A phenylalanine on one of the target's helices marks the binding site, alongside a stretch of mixed polar and aliphatic side chains. The target is a putative bacterial transcriptional regulator, possibly a single domain of it, and the binder is a 63-residue minibinder. All structures and binding effects here come from computation rather than measurement.

Target sequence: MKSFGDRLREARKAAGLTQEQLGFSLGVTKSSISAWENDRETPSFRLLPMLRVVLKRSLDDLVCGHVPSARLQEASPDYALQARDPHEQALLTRYRNMPARRREAVLELLKPDKG

Starting binder sequence: PDELFRRLRRATGDAREARRMARRYLEWRRRGKRNGARIILLVAAVRADSPDDKAFFRRLARQ

A model of the two together, with the target as the first chain:
């Protein structure tokens, strides 16, 4: 079963690029490319669109392959909008327990200042 | 000769990065490393905001 790193290495070689050339094109070091290809790290999400362009591969091929997304589920927990500490958890709980009118007032209070 | 650099500078927002990209493109082009040289330009085309700059990089990459 091919890993992300294996697929990345195959795509790089198919594009005729060395690790140094790929790294230069993406603005990262050769060592970063090596770490990705050996499954020690993953590329930042900012680089994924560029990887698609450089390697002429869809992100479905590179990231998911033809295997269920089990590796992605393990490696890609959703941190974006989750409450991360007890204070954030308490805030979310209290907000959810407010009447709708009060929830709107809290959101208005939390708006960034003009300007 | 300076046109490539100016367009790369607009695309990257960084004169040092643009200079490195232009130098590496010419070096790889000269050495026959066409895949590496082409990819520098395609990345620049993705990063550029201006349609004119995008077209320039894509046209040059086809050479």
């Amino acid at each position: 079963m091919k890993s992300f790193g294996d697929r990345l290495r195959e795509a790089r070689k198919a594009a005729g690029l060395t690790q140094e050339q790929l790294g230069f094109s993406l603005g990262v070091t050769k060592s970063s490319i090596s770490a990705w290809e050996n499954d020690r790290e993953t590329p930042s999400f900012r680089l994924l669109p560029m990887l698609r362009v450089v390697l002429k591969r869809s992100l479905d091929d590179l990231v998911c392959g033809h295997v269920p997304s089990a590796r992605l589920q393990e490696a890609s927990p959703d941190y974006a909008l989750q409450a991360r500490d007890p204070h954030e958890q308490a805030l979310l709980t209290r907000y959810r327990n407010m009447p709708a009118r009060r929830r709107e007032a809290v959101l208005e209070l939390l708006k960034p200042d003009k300007g | 000769p300076d046109e490539l650099f100016r367009r790369l500078r607009r695309a990257t927002g960084d004169a040092r990065e643009a200079r490195r990209m232009a130098r590496r493109y010419l070096e790889w082009r000269r050495r026959g490393k066409r895949n590496g040289a082409r990819i520098i330009l395609l990345v620049a085309a993705v990063r550029a905001d201006s349609p004119d700059d995008k077209a320039f990089f894509r046209r040059l990459a086809r050479q």

In the starting model, binder helix 2 rests R20, M21, R24 and W28 against that phenylalanine, target F24. Binder helix 3 also reaches F24 and extends over target L17, S25, M50, V53 and V54.

## Step 1: R38Y and I39L

Benchmarked against the starting design, the R38Y and I39L variant ranks lower for predicted binding. In helix 3, binder R38 originally lies near the like-charged target K56, while I39 contacts target L17 and V54. The variant has no reliable placement on the target, so its contacts are unknown and neither mutation can be singled out. Both are dropped.

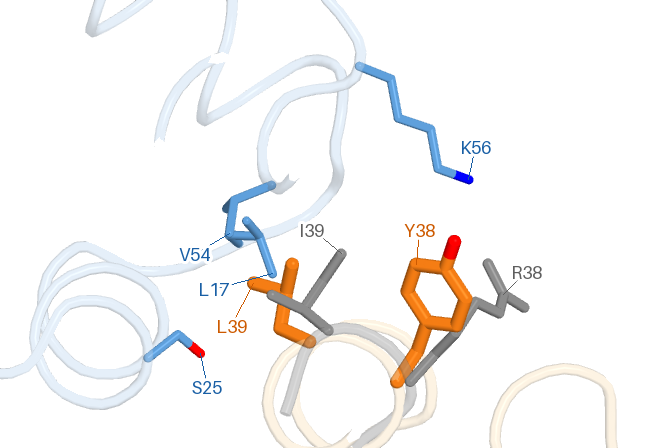
Binder I39L and R38Y with target L17, S25, V54 and K56, with old side chains in gray, new ones in orange and target residues in blue. These views use one predicted model apiece and draw its polar contacts as dashes; the description keeps to bonds found in a majority of the models.

## Step 2: L26H

Consider L26H, which is predicted to improve binding. Neither leucine nor histidine at this helix 2 position makes a lasting contact with the target, and elsewhere binder R20 loosens its contact with target F24. The contacts do not explain the gain. L26H enters the running best.

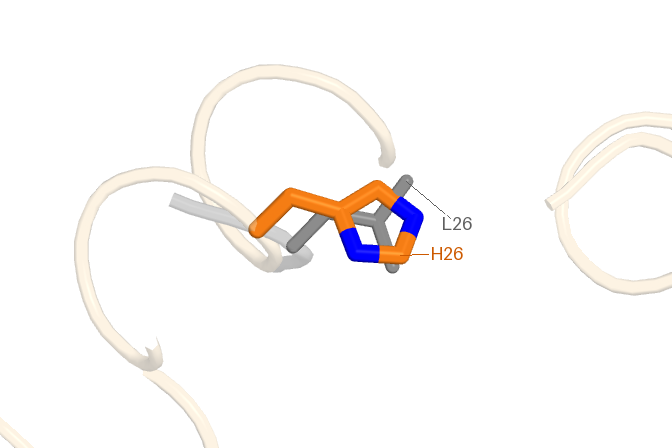
Binder L26H, with no target residue close enough to be drawn.

## Step 3: D2S

Binding is evaluated for D2S, which hurts it in the prediction. Binder D2 sits in a loop with no persistent target contact, yet the serine variant cannot be placed with confidence. The interface offers no explanation, and D2 stays.

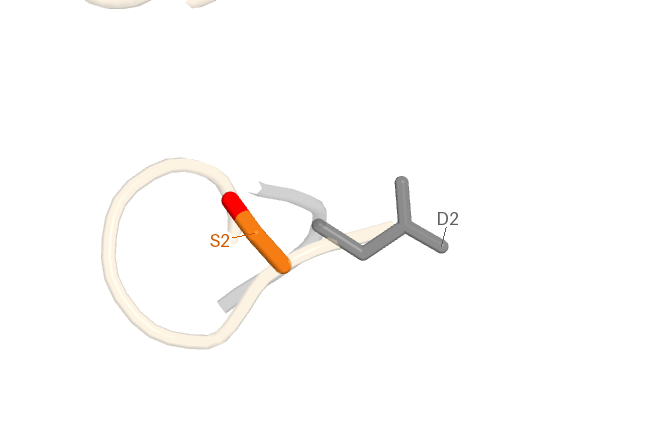
Binder D2S, with no target residue near enough to show.

## Step 4: G36A

When G36A is introduced, the modelled complex is about as tight as before. The glycine in helix 3 only grazes target L17 and Q21. Alanine rests against Q21, and binder L42 gains contact with target V53. A methyl group apparently fits here but brings no clear benefit, so G36 stays.

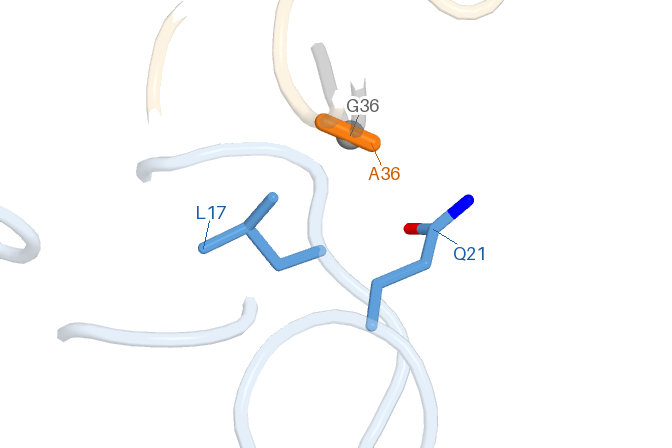
Binder G36A with target L17 and Q21.

## Step 5: R24M and W28V

Against the running best, the R24M and W28V variant ranks far lower for predicted binding. Both original helix 2 residues lie against target F24, and W28 also contacts target Q21. The variant's position is uncertain. Losing the broad indole and guanidinium groups plausibly uncovers the phenyl ring, although their shares cannot be separated here. Neither mutation is kept.

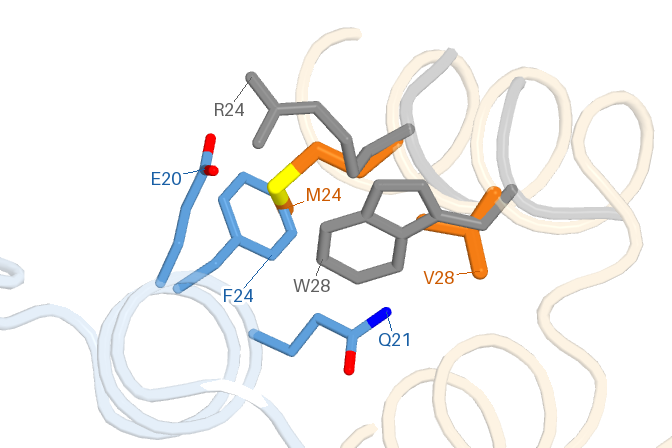
Binder R24M and W28V, laid onto the earlier design's pose, with target E20, Q21 and F24.

## Step 6: K33N and I40M

Consider K33N with I40M, a pair expected to worsen binding greatly. Binder K33, in a loop, only brushes target Q21, whereas I40 in helix 3 sits against target F24. No dependable complex emerges for the variant. Flexible methionine may support the ring less well than branched isoleucine, but the loop mutation could also be responsible. Both are discarded.

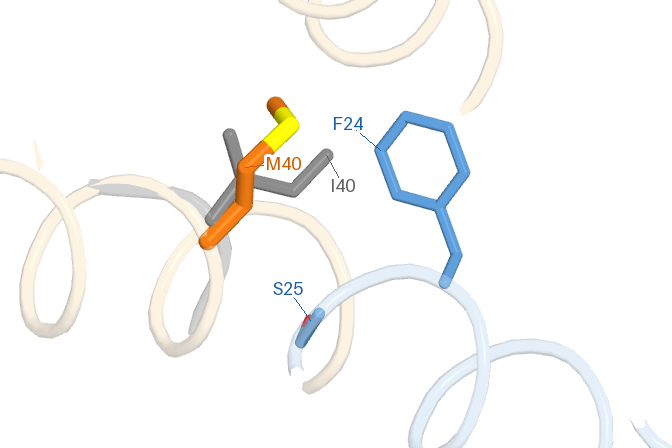
Binder I40M, laid onto the earlier design's pose, with target F24 and S25.

## Step 7: I39H

Binding is assessed for I39H, which hurts it in the model. The isoleucine contacts target L17 and V54, and the histidine variant has no well-defined placement. A rigid, polar ring may fit poorly against these aliphatic side chains. The running best is unchanged.

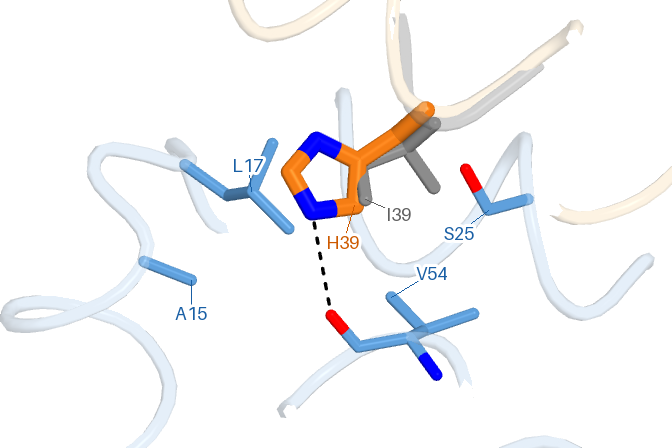
Binder I39H with target A15, L17, S25 and V54.

## Step 8: R20E and V43I

When R20E and V43I are introduced, the predicted complex is much weaker. Binder R20 in helix 2 has only a glancing contact with target F24, while V43 in helix 3 sits against target S25 and M50. The variant cannot be positioned reliably, and either the reversed charge or the added bulk could be the cause. Neither mutation is retained.

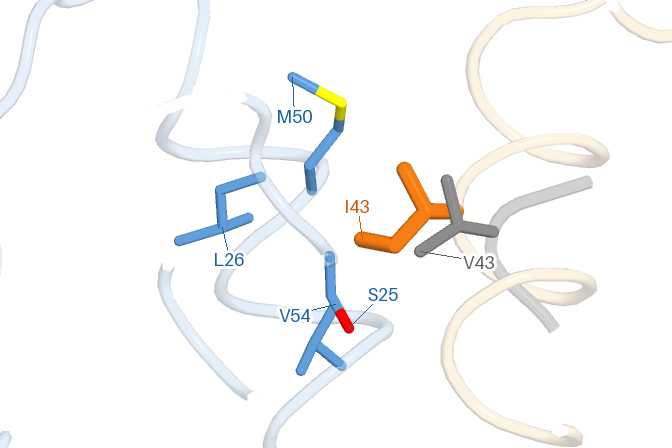
Binder V43I with target S25, L26, M50 and V54.

## Step 9: R20E

Benchmarked against the running best, R20E alone ranks lower for predicted binding. Its placement is again uncertain. The arginine's marginal contact with target F24 hardly accounts for the loss, so the charge reversal may matter more. The drop is smaller than in step 8, suggesting that V43I adds a cost there. R20 stays.

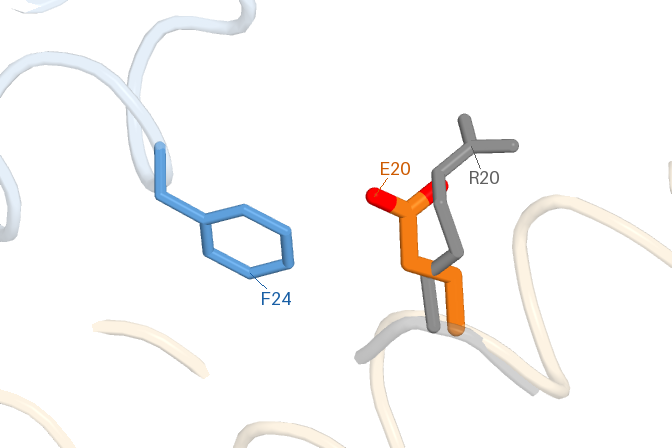
Binder R20E with target F24.

## Step 10: I39T

Consider I39T, which improves computed binding. Threonine preserves the contacts with target L17 and V54 and adds target S25, while binder M21 loses its contact with target F24. The shorter side chain may let helix 3 settle more comfortably, which would also fit the loss with the larger histidine. I39T joins L26H in the running best.

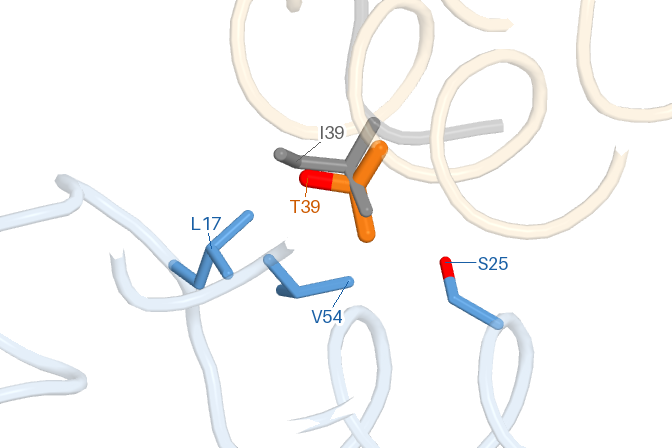
Binder I39T with target L17, S25 and V54.

## Step 11: K33Q and T39A

Binding is evaluated for K33Q with T39A, which together help greatly in the prediction. Where the lysine only skims target Q21, binder Q33 forms a hydrogen bond to it, as suits a pair of amides. A39 gives up target S25 but retains L17 and V54, and binder L42 now reaches V54 too. Both the polar contact and a closer fit of helix 3 may contribute, and neither is isolated. Both mutations are carried forward.

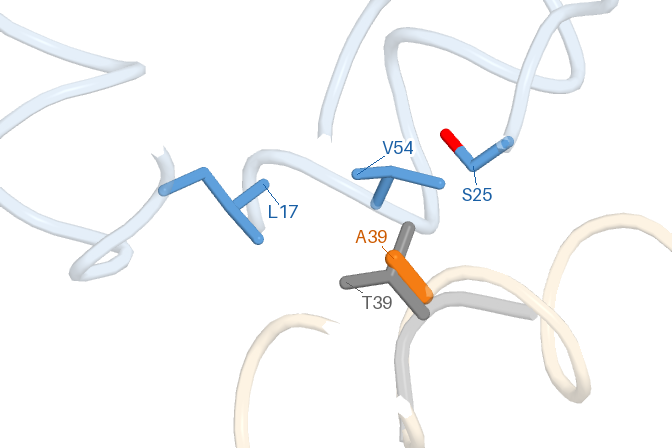
Binder T39A with target L17, S25 and V54.

## Step 12: Q33V

When Q33V is introduced, the modelled complex is essentially no different in strength. Valine replaces the hydrogen bond to target Q21 with a packing contact, and binder N35 gains a hydrogen bond to the backbone of target G16. The bond to Q21 therefore seems replaceable, perhaps because these new contacts compensate. Q33 stays.

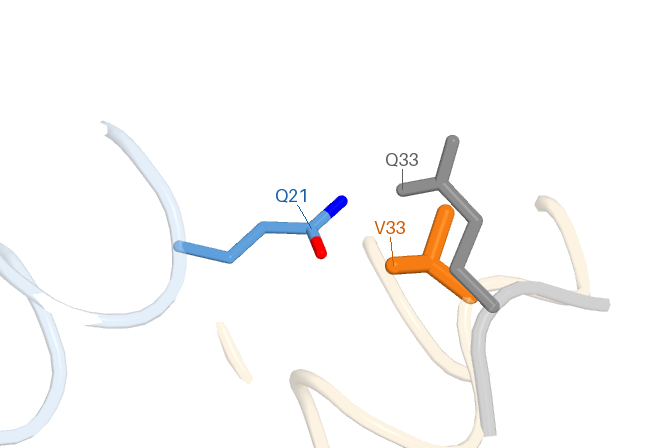
Binder Q33V with target Q21.

## Step 13: N35L and R38K

Compared with the running best, the N35L and R38K variant ranks lower for predicted binding. Both helix 3 positions keep their neighbours: L35 lies against target G16 as N35 does, and K38 still puts a positive charge near target K56. Leucine cannot offer a side-chain hydrogen bond to the target loop's backbone, but the contacts do not establish the cause. Both mutations are dropped.

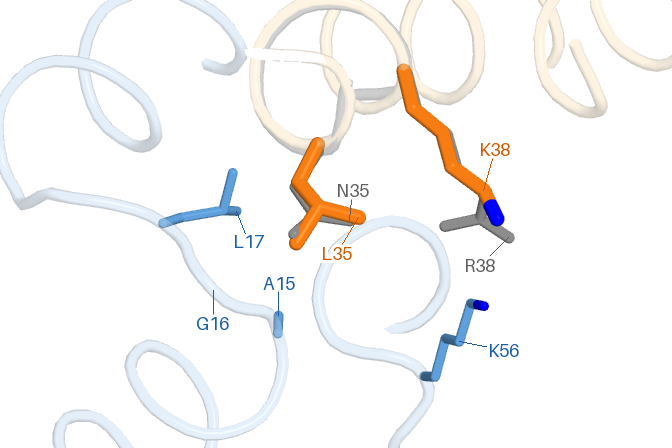
Binder N35L and R38K with target A15, G16, L17 and K56.

## Step 14: R38A

Consider R38A, which is expected to leave binding about the same. Alanine removes the like charge beside target K56 and makes no lasting target contact. The apparent repulsion thus seems to cost little, possibly because long, flexible side chains can hold their charges apart. R38 stays.

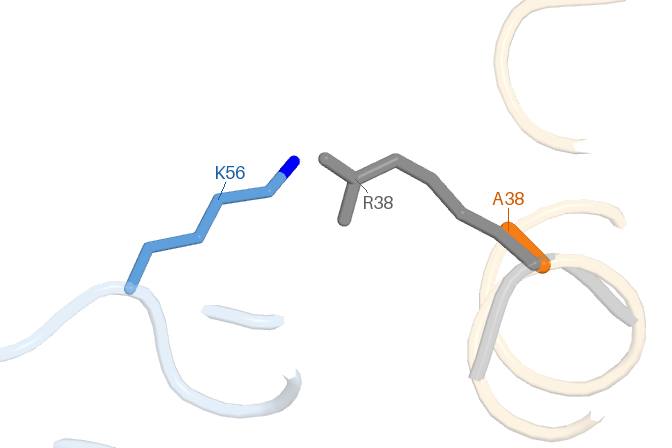
Binder R38A with target K56.

## Step 15: V43I

Binding is examined for V43I alone, which hurts it severely in the model. Isoleucine keeps the valine's contacts with target S25 and M50 and also reaches target V54, but binder A39 and L42 both lose V54. The extra carbon probably props helix 3 away from the target, consistent with step 8. V43 stays.

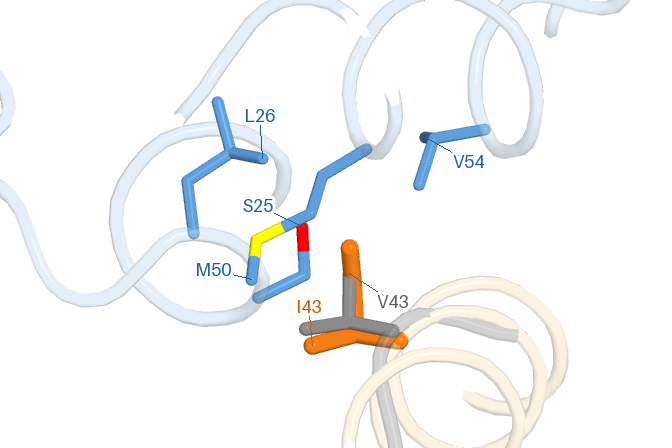
Binder V43I with target S25, L26, M50 and V54.

## Step 16: R24A

When R24A is introduced, the predicted complex is far weaker. Alanine still contacts target F24, but a methyl group covers much less of an aromatic ring than arginine can. Lost coverage or lost positive charge could explain the result, and either fits step 5, where methionine occupies this position. R24 stays.

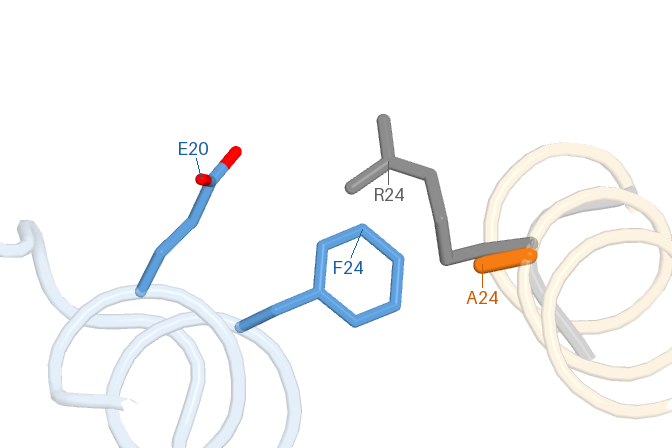
Binder R24A with target E20 and F24.

## What the target wants from a binder

The best design overall comes from step 11 and carries L26H, K33Q and I39A relative to the start. It ranks far higher for predicted binding, and its interface is modelled with confidence.

Final binder sequence: PDELFRRLRRATGDAREARRMARRYHEWRRRGQRNGARAILLVAAVRADSPDDKAFFRRLARQ

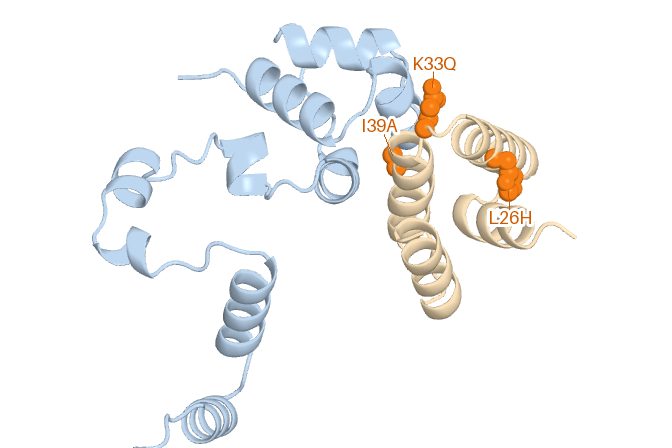
The final complex, with the target in pale blue, the binder in pale orange and side chains that differ from the start as orange spheres.

The predictions favor surrounding target F24 with substantial side chains: arginine at binder position 24, tryptophan at 28 and isoleucine at 40. The evidence is most direct for R24, since the other two change only in paired mutations.

Along helix 3, they favor a compact surface against target L17, S25, M50, V53 and V54. Position 39 suits a small residue, threonine or the final alanine, and position 43 suits valine, with L42, V46 and R47 completing the contact. At the edge, glutamine or valine serves at position 33 against target Q21, N35 sits against target G16, and position 38 accepts arginine or alanine. Histidine at 26 and aspartate at 2 are favored for reasons the contacts do not reveal.

The models argue against shortening R24, reversing the charge of R20, placing histidine at 39 or enlarging V43. An added contact does not by itself improve predicted binding, particularly when it comes at the expense of neighbouring ones.